A nanobody against the chaperone SecB

We start with a nanobody of 112 residues, sitting against a surface made mostly of strands on the protein-export chaperone SecB from Sphingobacteriaceae. The structures and binding effects we discuss may be plausible, but all are computed and none is measured.

Here is the starting design: EVQLVESGGGLVQAGGSLRLSCVASGITDGLNYMAWYRQPPGNERDWVATIVYVEPVYADSVKGRFTVSRDNAKNTLYLQMNSLEPEDTATYYCWDFRRNIWGQGTLVTVSS

And here is the target, possibly one domain of the full protein: MKKNKASGFKLDSFTVVNFNIERKPIKQTKGEIDIEPSGVIDRKSKNFSLILNVKVKDKNDSFNLSLTSIGSFLFRDDMTSKELSNYFLTNAPAIIFPYVRAYISSVTALSGLAAVNLPVMNLSNLRDELSKNIKELDYEADVI

Predicted structure:
Amino acid sequence: MKKNKASGFKLDSFTVVNFNIERKPIKQTKGEIDIEPSGVIDRKSKNFSLILNVKVKDKNDSFNLSLTSIGSFLFRDDMTSKELSNYFLTNAPAIIFPYVRAYISSVTALSGLAAVNLPVMNLSNLRDELSKNIKELDYEADVI
Amino acid sequence: EVQLVESGGGLVQAGGSLRLSCVASGITDGLNYMAWYRQPPGNERDWVATIVYVEPVYADSVKGRFTVSRDNAKNTLYLQMNSLEPEDTATYYCWDFRRNIWGQGTLVTVSS
Repeated sequence: MKKNKASGFKLDSFTVVNFNIERKPIKQTKGEIDIEPSGVIDRKSKNFSLILNVKVKDKNDSFNLSLTSIGSFLFRDDMTSKELSNYFLTNAPAIIFPYVRAYISSVTALSGLAAVNLPVMNLSNLRDELSKNIKELDYEADVI
Repeated sequence: EVQLVESGGGLVQAGGSLRLSCVASGITDGLNYMAWYRQPPGNERDWVATIVYVEPVYADSVKGRFTVSRDNAKNTLYLQMNSLEPEDTATYYCWDFRRNIWGQGTLVTVSS
């Protein structure tokens, strides 16, 4: 391997915990996507969890889908706050979004109706929204 | 070996409340990636809620009525269900989706 030290930020798991779609056999139009991102940083386990709540519908109401996915990433103790911020806000969404696109494409293509293909998306807006919705665990506050 | 066991199901009148528990054994590093699902009679499993560490996410149909929480000291996941409706009748399962382990389920019946 050309890197003597791995990047230190890697995808550990990806899970779709919810997928729902309603379809009607009417003319499908271009989908409009809404993504609500959030993230959880656990410095004790060195884990970042990216949560994506995705909704896609078209103007004709020929389909309306929702999906929730969780991406879990590992990071190193010796990474700077600046490095970690860039990995959480830029790299994690860029790694996860192709999985979400492929999932939606594949599941909808099997329906016998036209596949739903997500448009090319500018991830800069996702980065900005995610930066407002990241929380770091406070272990003293985790009592029920 | 890791096991999840649900409890707290039963018969309840519409408008009532129940609290479900999911107790884990054989887990040493917490219940950080957990979900609740339910299977109505004769139907597929439906997602109810997910909790990632302390961040919950709910299905639209239960938002505002159900609350998921956990107590890692007791290795227990909870689902507090309020304002129950007959449509909430189902077998409720907890799922550790990181380890891909399901519980056996607990039946909730909501009568009108």

Numbering runs sequentially along each chain, with no antibody scheme. From the binder's CDR1, Tyr33 hydrogen-bonds to the target's Asn47, Ser49 and Ser72. CDR2 lies over the target's Val40, Ile51, Ile70 and Leu137, while CDR3 reaches its Asp12, Thr15 and Val17. The binder's framework joins in, with Tyr37 hydrogen-bonded to the backbone of target Val17, Trp47 against target Asn18, and Asp60 paired with target Lys55.

Our first mutant is p.Asp29Ser, in the binder's CDR1, where the aspartate has no lasting contact with SecB. What this mutation produces is tighter predicted binding, and the mutant becomes our baseline, the best design so far, on which we build. The serine makes no lasting contact either. Binder Trp47 now meets target Thr68, but the contacts offer no clear explanation for the gain.

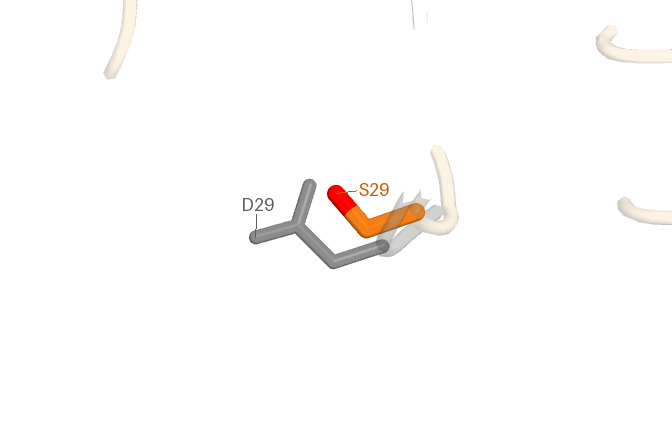
Here is p.Asp29Ser, old side chain gray and new one orange; target residues are blue in close-ups, though none is near enough to appear here. Each close-up shows one of several predicted models, with close polar atoms joined by dashes; some don't hold up in repeat predictions, and the text doesn't count them.

In CDR3, p.Arg98Lys replaces an arginine that forms a salt bridge with target Asp12 and a hydrogen bond with target Ser72. Compared with the baseline, it produces tighter modelled binding, so we carry it forward. Lysine keeps both interactions, while binder Trp47 lets go of target Thr68. Perhaps the more compact charged group suits this spot, though the contacts do not settle it.

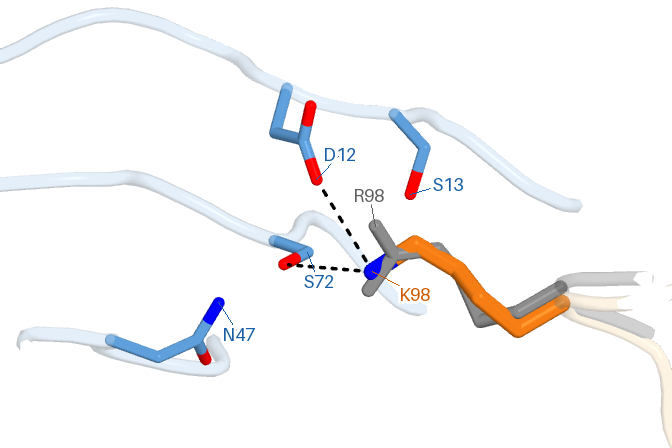
We see p.Arg98Lys beside target Asp12, Ser13, Asn47 and Ser72.

With p.Val57Thr we change a CDR2 valine that only grazes the target's Ile51 and Thr68. Relative to the baseline, this mutant shows a predicted loss of affinity, and valine stays. Threonine brushes the same residues and target Asn53 as well. Since the shapes are so alike, the likely cost is a hydroxyl replacing a methyl near a hydrophobic neighbour.

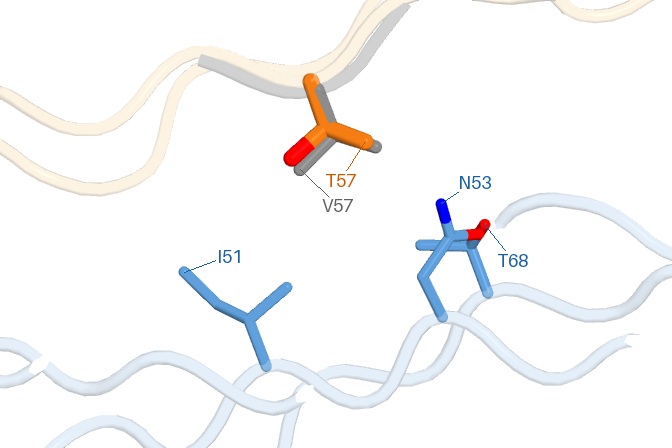
Target Ile51, Asn53 and Thr68 appear with p.Val57Thr.

Also in CDR2, p.Val52Phe replaces a valine resting on the target's Ile51 and Ile70. What it produces is far weaker predicted binding, and we set it aside. The mutant cannot be placed reliably on SecB, so we have no new contacts to read. A plausible inference is that the ring is too large for the space valine fills.

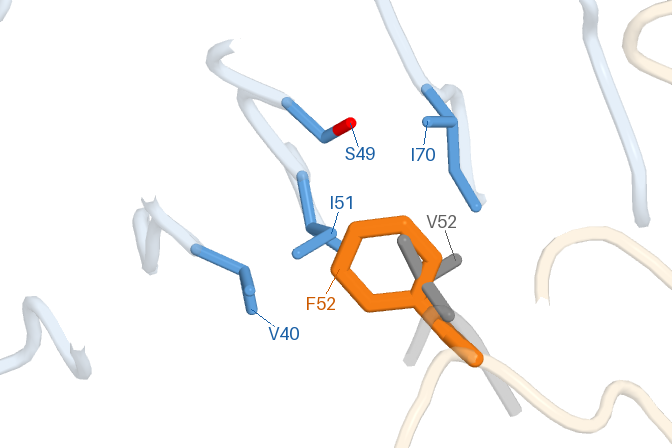
This view shows p.Val52Phe with target Val40, Ser49, Ile51 and Ile70.

With p.Val57Ala we return to the valine lying lightly against target Ile51 and Thr68. Compared with the baseline, it produces much looser computed binding and is not kept. Alanine only skims target Asn53, and binder Trp47 loses its packing against target Val17. Taken with the threonine result, this suggests that both bulk and hydrophobicity matter here, however faint the contacts look.

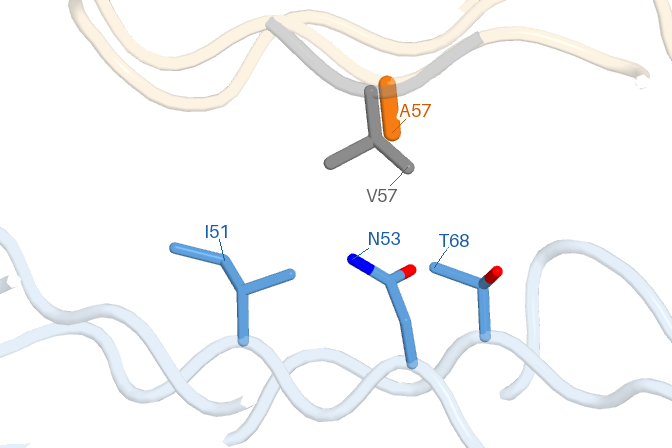
Here p.Val57Ala is drawn with target Ile51, Asn53 and Thr68.

Now consider p.Tyr33Arg. This CDR1 tyrosine hydrogen-bonds to the target's Asn47, Ser49 and Ser72, and lies against its Ile70 and Ser72. Next to the baseline, the mutant shows a large loss of predicted affinity, so tyrosine remains. Arginine retains only the hydrogen bond to target Ser72. A flexible, charged chain probably cannot stand in for a rigid ring that covers a hydrophobic residue while positioning a hydroxyl.

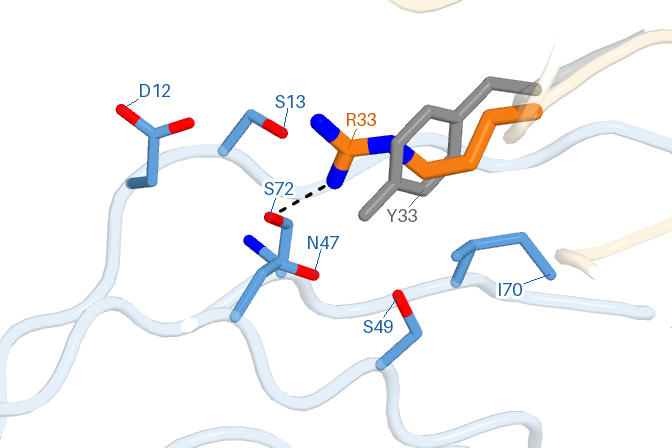
Around p.Tyr33Arg are target Asp12, Ser13, Asn47, Ser49, Ile70 and Ser72.

In CDR3, p.Phe97Thr replaces a ring that covers the target's Thr15, Val17 and Ile70. What we get is much weaker modelled binding, and the baseline stands. Threonine holds no stable contact with SecB, and binder Tyr33 stops packing against target Ser72. The small, polar side chain presumably leaves this largely hydrophobic patch unfilled.

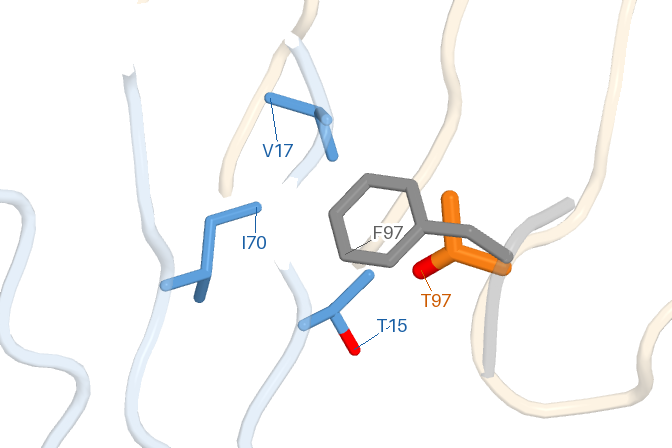
We see p.Phe97Thr with target Thr15, Val17 and Ile70.

The mutation p.Tyr33Ile revisits the tyrosine that sits on target Ile70 and bonds to target Asn47, Ser49 and Ser72. Against the baseline, it produces far looser predicted binding and is dropped. No trustworthy arrangement of the complex emerges. Isoleucine offers hydrophobicity and arginine offers hydrogen bonds, but the site seems to need them together, in tyrosine's geometry.

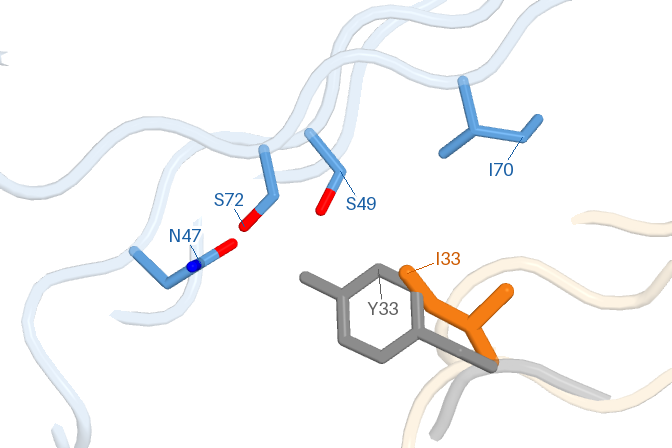
The p.Tyr33Ile mutant is laid onto the earlier design's pose, beside target Asn47, Ser49, Ile70 and Ser72.

Next, p.Phe97Trp exchanges the phenylalanine over target Thr15, Val17 and Ile70 for another aromatic residue. In comparison to the baseline, this binder shows a steep loss of computed affinity, so we keep phenylalanine. Tryptophan reaches the same partners, but binder Tyr33 loses its hydrogen bonds to target Ser49 and Ser72 and its contact with target Ile70. The larger ring apparently fits at its neighbour's expense.

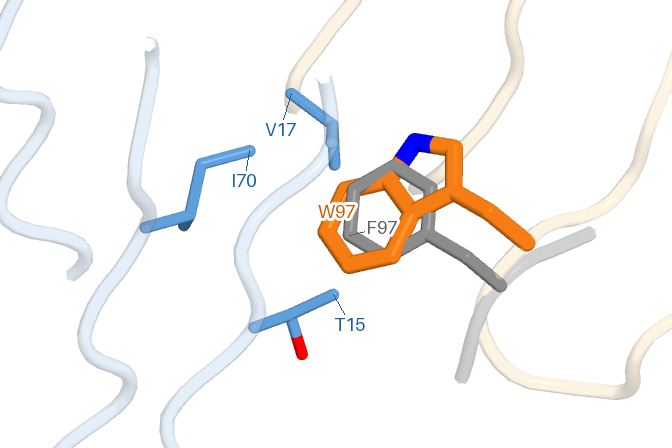
Target Thr15, Val17 and Ile70 accompany p.Phe97Trp.

With p.Val52Ile we add a single carbon to the valine seated on target Ile51 and Ile70. What that produces is far weaker predicted binding, and valine stays. Isoleucine touches the same pair, while binder Val54 comes away from target Leu137. As with phenylalanine here, the likely trouble is size, with even a little extra volume shifting the loop.

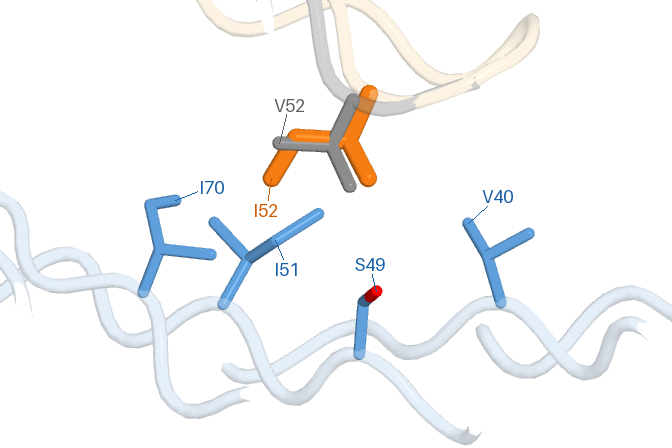
Here is p.Val52Ile among target Val40, Ser49, Ile51 and Ile70.

Nearby in CDR2, p.Thr50Ala shortens a threonine that just brushes the target's Val17 and Ile70. Compared with the baseline, it produces roughly equivalent modelled binding and is not adopted. Alanine has no persistent contact, and binder Trp47 regains target Thr68. The threonine's hydroxyl and methyl seem to contribute little.

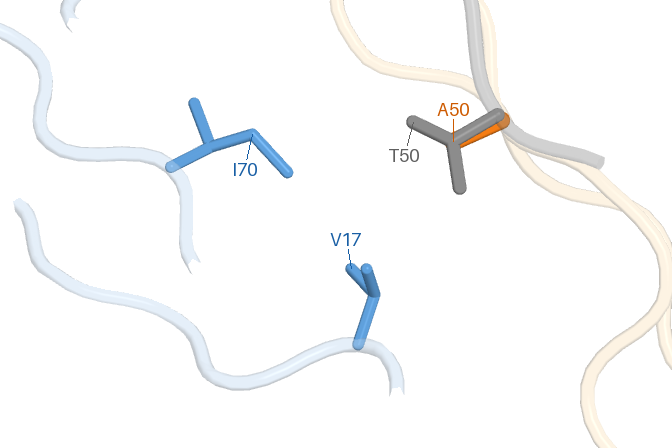
This view places p.Thr50Ala beside target Val17 and Ile70.

The mutation p.Glu55Tyr replaces a CDR2 glutamate that leans on target Ile51 and forms a salt bridge with target Lys135. Relative to the baseline, the mutant shows essentially no change in predicted affinity, so the baseline holds. Tyrosine hydrogen-bonds to target Ser38 and lies against the target's Ser38, Val40 and Ile51. These contacts may roughly repay the lost salt bridge.

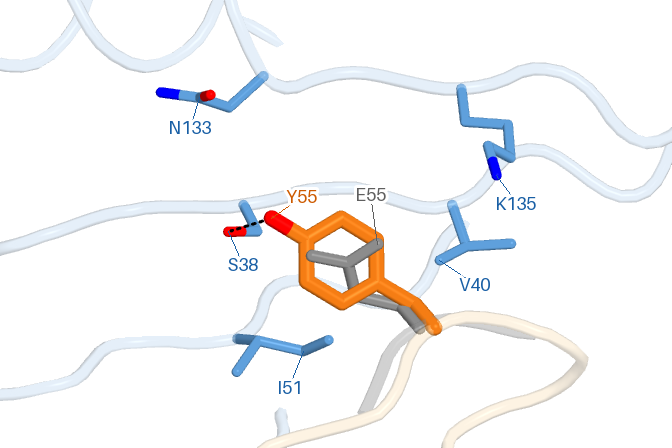
We see p.Glu55Tyr with target Ser38, Val40, Ile51, Asn133 and Lys135.

With p.Glu55Val we replace that same glutamate, the partner of target Ile51 and Lys135. What this produces is tighter computed binding, and the mutant becomes the new baseline. Valine nestles against the target's Val40, Ile51 and Lys135, although binder Val54 loses touch with target Leu137. A compact hydrophobic group probably matches this surface better than a charge or a large ring does.

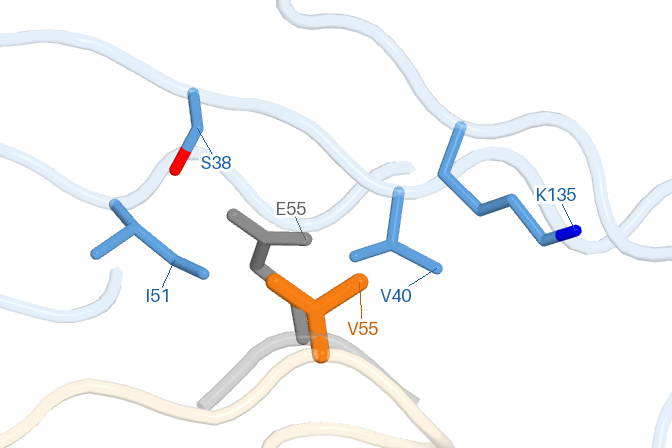
Target Ser38, Val40, Ile51 and Lys135 surround p.Glu55Val.

Back in CDR3, p.Asn100Arg changes an asparagine with no sustained contact with SecB. Against the new baseline, it produces about the same predicted binding, and we leave it out. Arginine finds no regular partner either, which is probably why the added charge makes little difference.

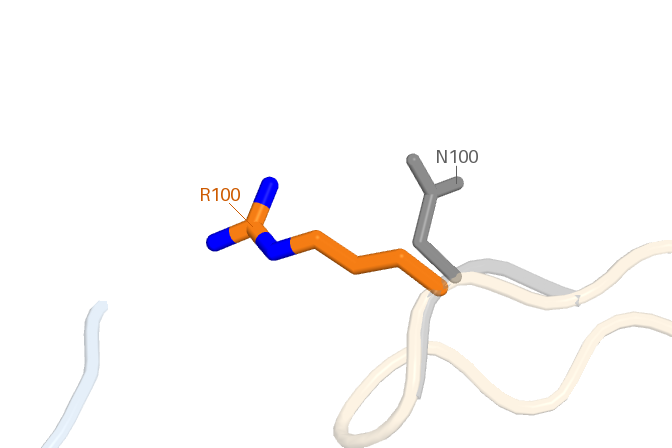
Here is p.Asn100Arg, with no target residue close enough to draw.

In CDR2, p.Tyr53Ile replaces a tyrosine that lies against the target's Val40, Asp42 and Leu137 and hydrogen-bonds to its Asp42 and Ser45. Compared with the baseline, this binder shows a loss of modelled affinity and is not retained. Isoleucine keeps only target Val40 and Leu137. Binder Val54 regains target Leu137, but binder Tyr33 loses its hold on target Ile70 and Ser72. The missing hydrogen bonds and that disturbance may both contribute.

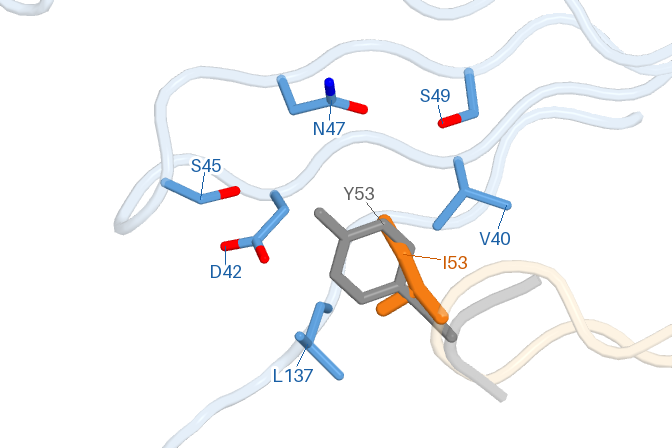
We see p.Tyr53Ile with target Val40, Asp42, Ser45, Asn47, Ser49 and Leu137.

With p.Tyr53Val we again replace the tyrosine spanning target Val40, Asp42, Ser45 and Leu137. What it produces is weaker predicted binding, so tyrosine stays. Valine likewise touches only target Val40 and Leu137, and binder Tyr33 suffers the same losses. Both substitutions suggest that the tyrosine's reach to its polar partners helps steady the wider interface.

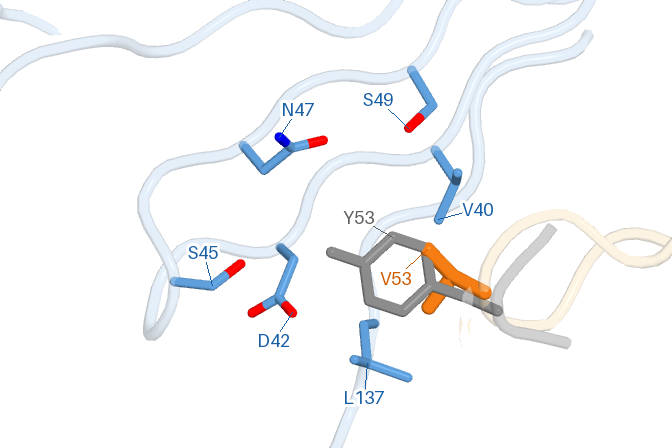
Target Val40, Asp42, Ser45, Asn47, Ser49 and Leu137 appear with p.Tyr53Val.

The best design overall is therefore p.Asp29Ser + p.Arg98Lys + p.Glu55Val. It is predicted to bind far better than the starting design, and its interface is modelled with confidence.

Here is its sequence: EVQLVESGGGLVQAGGSLRLSCVASGITSGLNYMAWYRQPPGNERDWVATIVYVVPVYADSVKGRFTVSRDNAKNTLYLQMNSLEPEDTATYYCWDFKRNIWGQGTLVTVSS

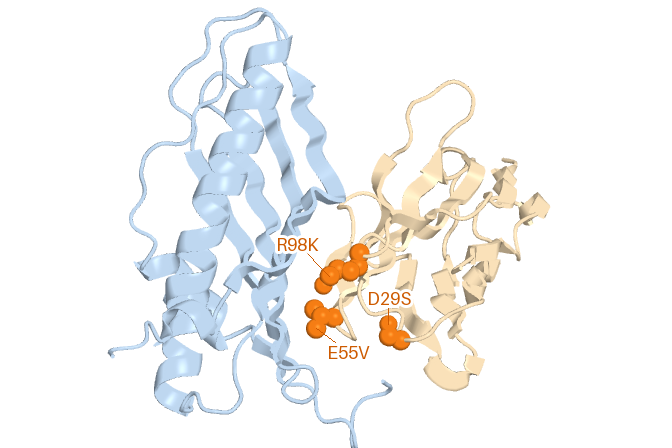
The whole final complex shows SecB in pale blue and the binder in pale orange, with side chains that differ from the start as orange spheres.

So what does SecB want from a binder? The predictions favor a closely fitted core of binder Tyr33, Val52 and Phe97 around target Ile70. They favor tyrosine at binder positions 33 and 53, where a ring packs and a hydroxyl finds polar partners, and valine at 55 and 57, beside target Ile51. At binder position 98 they prefer lysine to arginine opposite target Asp12, and at 29 serine to aspartate, for unclear reasons. The binder's Tyr37, Trp47 and Asp60 supply framework contacts that remain untested, while its positions 50 and 100 are indifferent to the changes tried.

What the predictions discourage is enlarging binder position 52, making 97 either bulkier or small and polar, shrinking 57 or adding polarity there, and giving up the tyrosine at 33 or 53. On this surface, even a mutation that keeps all its own contacts can cost predicted affinity, so we always check what happens to the neighbours.